Student: The target is DUF7214 domain-containing protein, with this sequence: MSITITRHAGPLDLVRIRACDERSTIAMALEVNLSQFGGDRYWQIAVIRSAPGLLEPVTYPRIDDERDAETWIRYLAELVLRAEQAEAVTQ

The starting minibinder is: MSRLFRLLLERIKDFKELVESSDGENKKKARSAWRYFKRKFPDVSEDDDEDIMEALIYLISLEEKIKKNN

In silico complex, binder last:
């Protein structure tokens, strides 16, 4: 299985870093910049391809450095794929 | 309706209640945060999980900024 990392500007120039396989996006790091409300820029990790119970975004860390965020989403995407493979084998 | 989109709609409702329950300067900040959210995410498709998740993350982050001043 192969994880691809891509970068895109989302709506209103918000940056997304995606960890994808051939089917869809598995995990993302999203740029959050709320400086007008008092706060530093950070990357919020999110898993998009749900296992049940993984829908709450605050479960995952906020990351200061973009390269660390990329490492996190690659790792999380690999974990999701391994979990999907383990599920398929036990069927 | 997707589970993520249902969650977004629930969080939008919660945010609106937060704005209404806020007072003083915090209410001004809460209203400004709501306007910011509407401008950034004016029409989130229930079929676009990436946009839904991004909207959720921004809404939660905005809520946090408002609650830290309460």
């Amino acid at each position: 299985m192969s994880i691809t990392i891509t970068r895109h500007a989302g709506p209103l120039d918000l940056v997304r870093i995606r960890a994808c396989d051939e089917r869809s996006t598995i995990a993302m790091a999203l740029e959050v910049n709320l400086s007008q409300f008092g706060g530093d820029r950070y990357w919020q990790i999110a898993v998009i391809r749900s296992a049940p119970g993984l829908l709450e975004p605050v479960t995952y860390p906020r990351i200061d450095d973009e390269r660390d965020a990329e490492t996190w989403i690659r790792y999380l995407a690999e974990l999701v794929l391994r979990a999907e493979q383990a599920e398929a084998v036990t069927q | 309706m997707s589970r993520l989109f249902r969650l977004l709609l629930e969080r939008i409702k919660d945010f609106k209640e937060l704005v209404e329950s806020s007072d003083g300067e915090n209410k001004k900040k809460a209203r400004s945060a709501w306007r910011y959210f509407k401008r950034k995410f004016p029409d989130v498709s229930e079929d676009d999980d990436e946009d839904i998740m991004e909207a959720l993350i921004y809404l939660i982050s905005l809520e946090e900024k408002i609650k830290k001043n309460n």

Tutor: All the structures and binding effects we discuss come from a prediction model, not from laboratory measurement.

Student: What does R11→K do in the binder's first helix?

Tutor: The variant is level with the start by the score. R11 forms a salt bridge with target E56, while lysine makes no steady contact, so that bridge seems dispensable. The parent sequence stays.

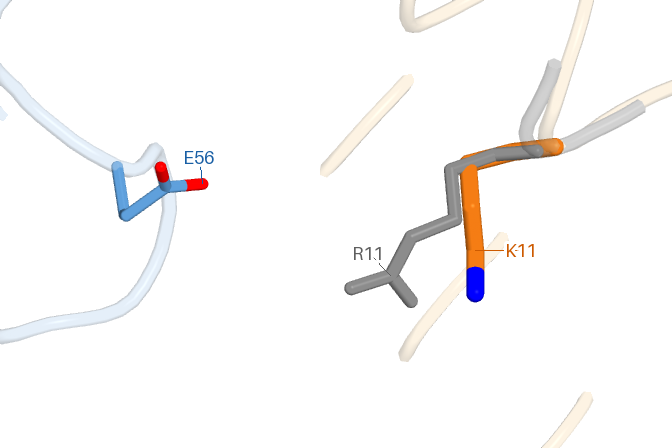
R11→K beside target E56, with the old side chain gray, the new one orange and target residues blue. Throughout, dashed lines are the polar contacts of just the one model drawn; the description keeps to bonds found in a majority of the models.

Student: And A33→I, in the second helix?

Tutor: It is a better predicted binder and becomes the parent sequence. Both residues rest against target F37, and isoleucine may cover the aromatic ring more fully. Elsewhere, binder K65 gains contact with target G38, while binder Y36 and E50 lose target L34 and M28, respectively.

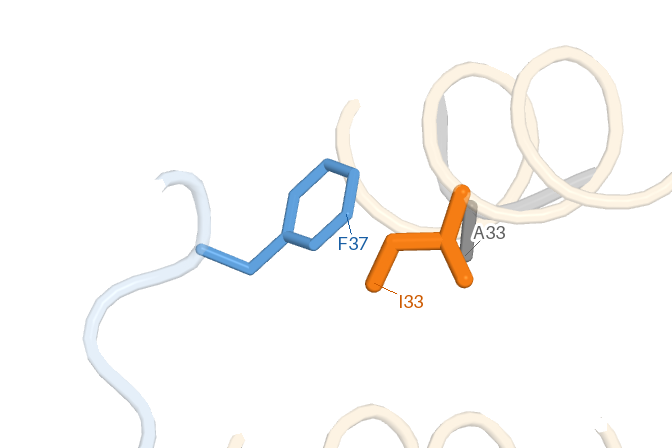
A33→I with target F37.

Student: What about E54→N, in the third helix?

Tutor: This is a far poorer predicted binder, so we drop it. Glutamate pairs with target R16 and lies against target L30; with asparagine, the model finds no reliable placement for the binder. A shorter, neutral side chain cannot form that salt bridge, which probably matters.

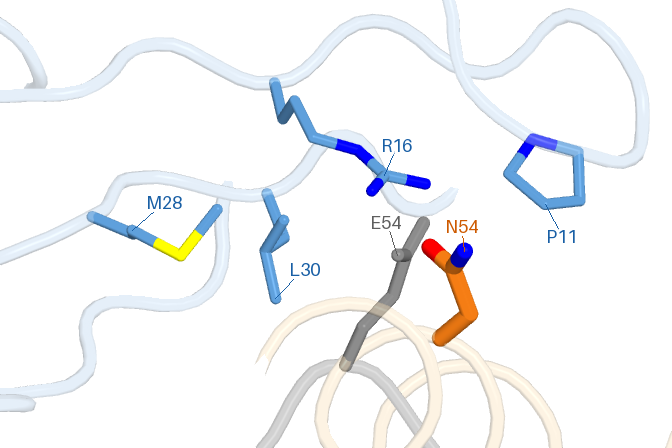
E54→N with target P11, R16, M28 and L30.

Student: How does I57→E fare, on the same helix?

Tutor: It is greatly inferior by the score and is discarded. Isoleucine sits against target L30 and Q44, whereas the variant has no dependable pose. Burying a charge beside a leucine is likely costly.

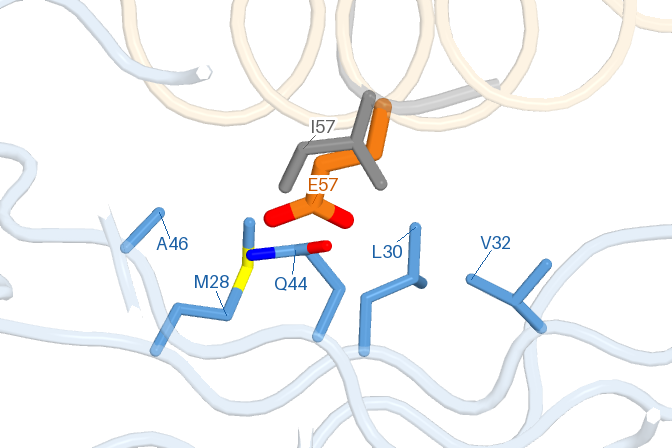
I57→E laid onto the earlier pose, with target M28, L30, V32, Q44 and A46.

Student: What happens with S32→L, in the second helix?

Tutor: We get a much poorer predicted binder and keep the parent sequence. Serine only grazes target F37, and leucine finds no steady partner. The binder shifts, and its K40, M53 and I57 lose target L12, M28 and L30, respectively. The contacts at 32 don't explain the shift.

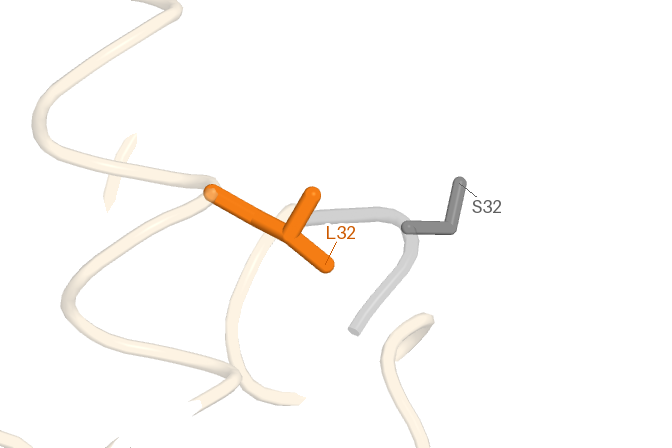
S32→L with the old binder laid onto the new pose and no target residue near enough to draw.

Student: Suppose we combine E50→K and E54→D in the third helix?

Tutor: By the score, that is far inferior, and neither is kept. E50 forms salt bridges with target R16 and R18 and a hydrogen bond with target T25, while E54 also pairs with R16. The binder now sits differently, and neither replacement holds a contact. Charge reversal and shorter reach could both contribute.

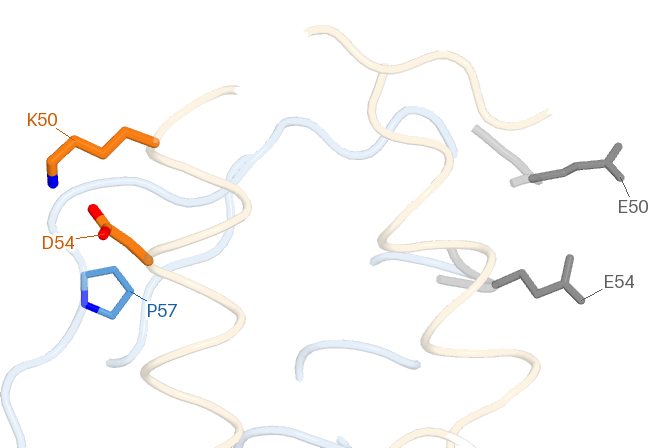
E50→K and E54→D with target P57, the old binder laid onto the new pose.

Student: And E64→L, near the end of that helix?

Tutor: It is a much poorer predicted binder and is set aside. The salt bridge to target R62 disappears, leucine makes no lasting contact, and the pose changes. That charge pair may help fix the helix in position.

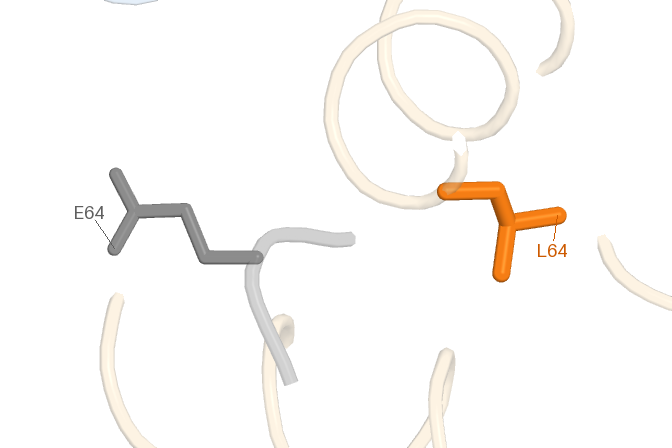
E64→L with the old binder laid onto the new pose and no target residue within drawing range.

Student: What about R11→V together with I33→W?

Tutor: The pair is far inferior by the score, so the parent sequence stands. Binder R11 only brushes target V58 here, and valine has no steady contact. Tryptophan still meets target F37, but binder K65 loses target G38 as binder E50 regains target M28. Tryptophan may be too bulky, or valine may weaken the first helix; we cannot separate the two.

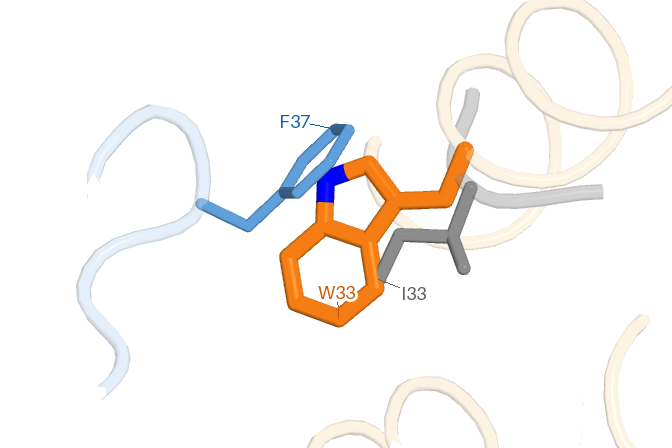
I33→W with target F37.

Student: What does E50→K do alone?

Tutor: It gives a far poorer predicted binder, which we discard. Glutamate's links to target R16, R18 and T25 give way to an uncertain pose, plausibly because the arginines repel lysine. This substitution could by itself account for the result with E54→D.

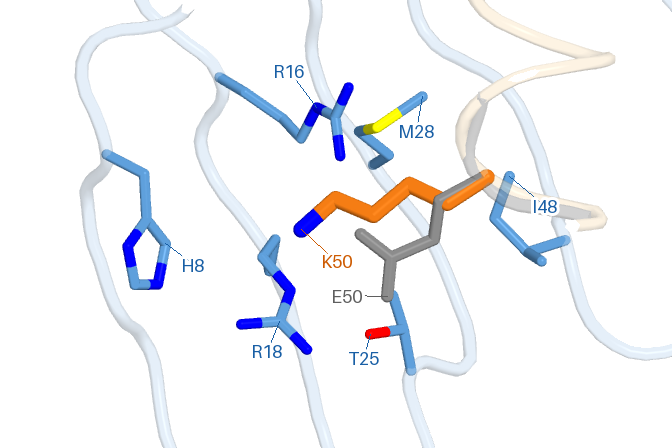
E50→K laid onto the earlier pose, with target H8, R16, R18, T25, M28 and I48.

Student: And Y36→D, in the second helix?

Tutor: That variant is markedly inferior by the score and is not kept. Tyrosine lies against target Q36 and F37, while aspartate holds on to nothing. A small, charged group seems a poor substitute for a broad ring on this loop.

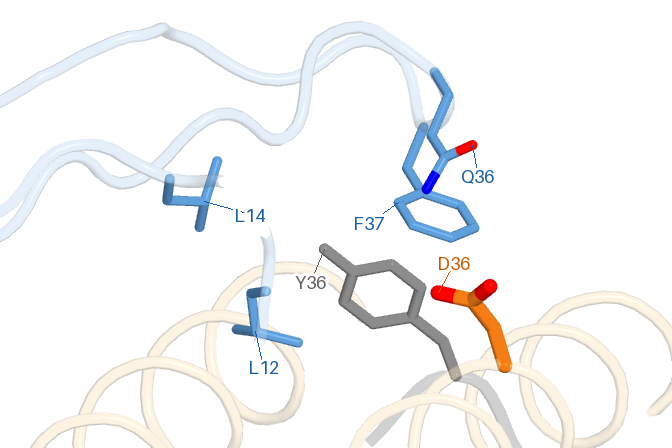
Y36→D with target L12, L14, Q36 and F37.

Student: How about S61→A, in the third helix?

Tutor: This is a better predicted binder, and it becomes the parent sequence. Serine hydrogen-bonds to target Y42; alanine only lightly touches target V32, L34 and Y42. Binder R3, K40 and L56 gain target L54, L14 and P57, respectively, though binder K65 loses target G38. Alanine favors helices and may suit these largely nonpolar surroundings better than a hydroxyl does.

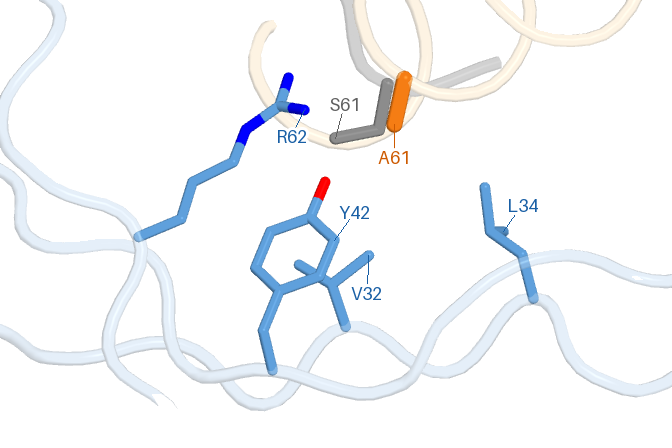
S61→A with target V32, L34, Y42 and R62.

Student: What comes of Y58→R with E64→D, on that helix?

Tutor: The variant is inferior by the score, so we keep neither. Tyrosine contacts target L14, L30, V32 and L34 and hydrogen-bonds to the backbone of target N33. Arginine retains only L14 and bonds to the backbone of target E31 instead. Aspartate preserves the bridge to target R62, so lost hydrophobic packing is the likelier cause, though it isn't isolated.

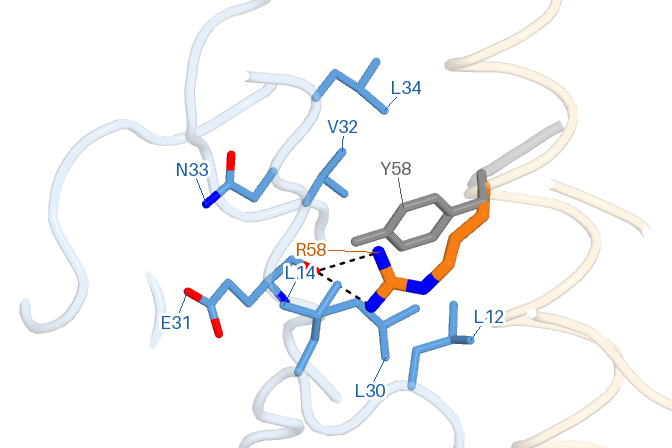
Y58→R with target L12, L14, L30, E31, V32, N33 and L34.

Student: What if we go back with I33→A?

Tutor: It is about as good a predicted binder, and the parent sequence retains I33. Alanine still touches target F37, while binder K29 gains F37 and binder Y36 regains target L34. Those neighbors may compensate; isoleucine's earlier advantage isn't evident with A61 present.

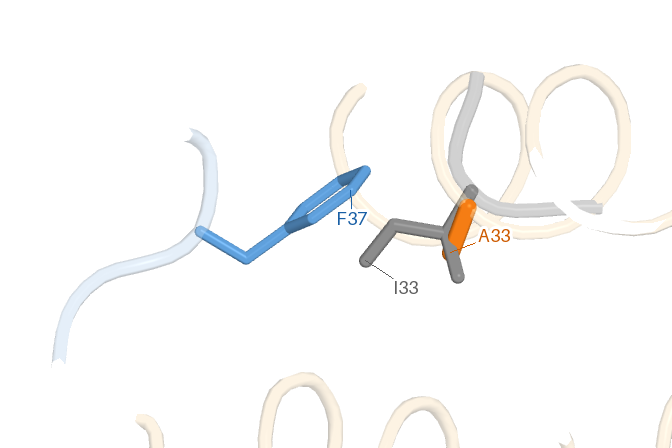
I33→A with target F37.

Student: And D51→W with L62→M, both in the third helix?

Tutor: Together they make a far poorer predicted binder and are dropped. D51 pairs with target R16, and binder L62 nestles against target L34 and F37, but the variant cannot be placed reliably. Replacing an acid with a bulky ring is the more drastic change, yet either substitution could be responsible.

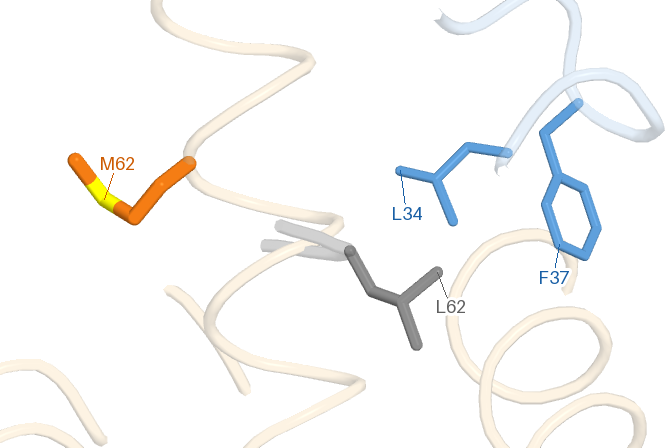
L62→M laid onto the earlier pose, with target L34 and F37.

Student: How does E50→R compare?

Tutor: By the score it is greatly inferior, and E50 stays. Arginine still touches target R18 and T25, but both salt bridges and the hydrogen bond are gone, and its positive charge lies close to R18. As with lysine, repulsion is the likely explanation.

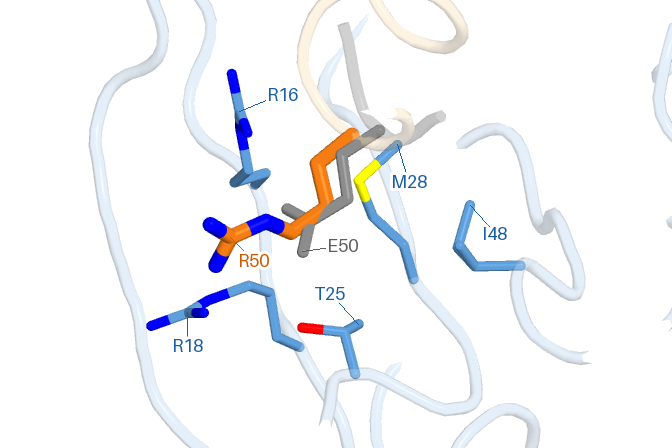
E50→R with target R16, R18, T25, M28 and I48.

Student: What about R3→L, in the first helix?

Tutor: The variant is roughly equal by the score, leaving the parent sequence unchanged. Arginine leans on target L54, while leucine has no steady partner. Some packing rearranges elsewhere, but this contact appears unimportant.

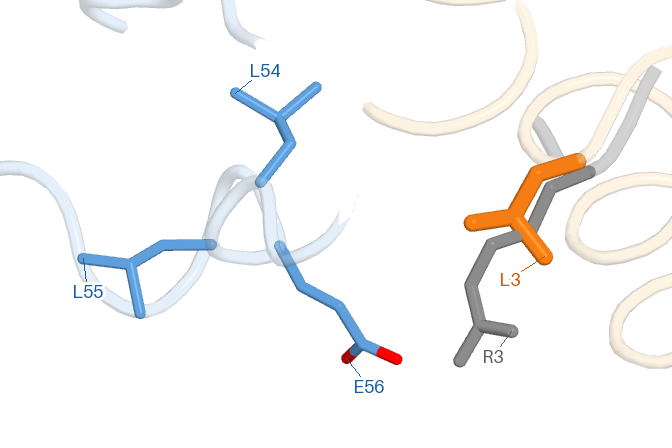
R3→L with target L54, L55 and E56.

Student: And the binder's E54→W?

Tutor: It is a poorer predicted binder and isn't carried forward. Tryptophan keeps the contacts with target L14 and L30 but loses the bridge to target R16. That retained packing may be why the setback is smaller than with asparagine.

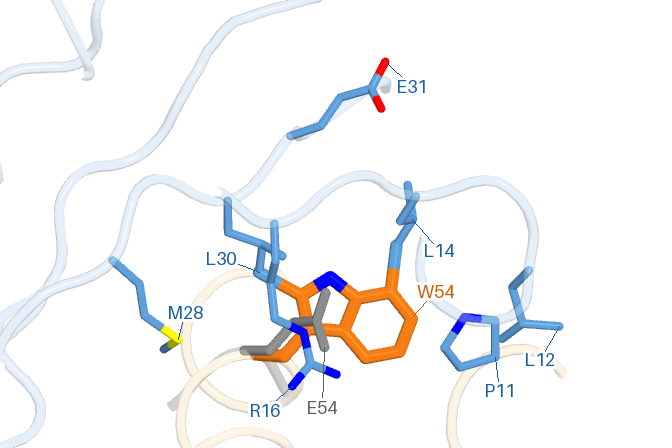
E54→W with target P11, L12, L14, R16, M28, L30 and E31.

Student: What do S32→R and D43→M do in the second helix?

Tutor: This variant is superior by the score, and both are kept. Neither old residue has a steady contact. R32 now hydrogen-bonds to the backbone of target Q36 and lies against target F37, while M43 meets target P11. Binder K40 gains a salt bridge to target D13, and binder V44 and D51 reach target L12 and P11, respectively, although a few other contacts lapse. The longer side chains may extend the grip on two target loops, but neither earns the credit alone.

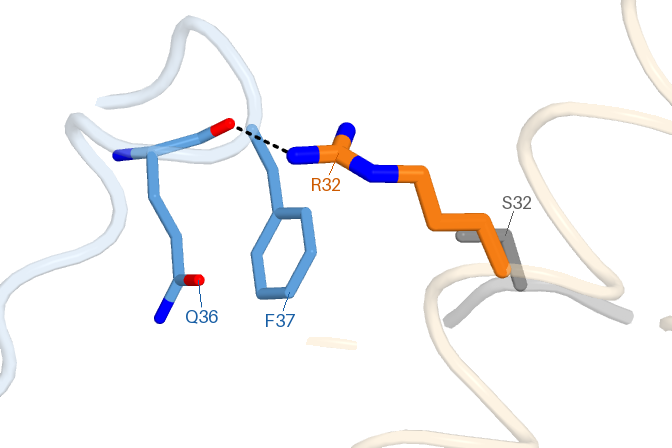
S32→R with target Q36 and F37.

Student: Which design is best overall?

Tutor: That one, carrying S32→R, A33→I, D43→M and S61→A. It is a far better predicted binder than the start, with a confidently modelled interface: MSRLFRLLLERIKDFKELVESSDGENKKKARRIWRYFKRKFPMVSEDDDEDIMEALIYLIALEEKIKKNN

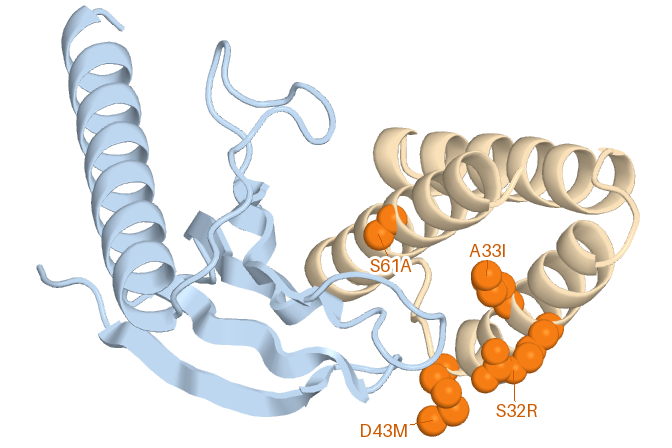
The final complex, with the target pale blue, the binder pale orange and side chains that differ from the start as orange spheres.

Student: So what does this target want from a binder?

Tutor: The predictions favor acids along the third helix: E50 and E54 facing the target's R16 and R18 patch, probably helped by D51, and an acid at 64 for target R62. They also favor hydrophobic packing from binder I57 and probably Y58 on the target's strands, with a small alanine at 61. Binder M53 and L62 add to this surface, though neither is tested alone.

On the second helix, they favor Y36 and alanine or isoleucine at 33 against target F37, plus the combination of R32 and M43 reaching the target's loops. The contacts from binder positions 3 and 11 seem expendable.

The predictions argue against positive charge at binder position 50, losing the acid at 54 or 64, an acid at 36 or 57, and leucine at 32.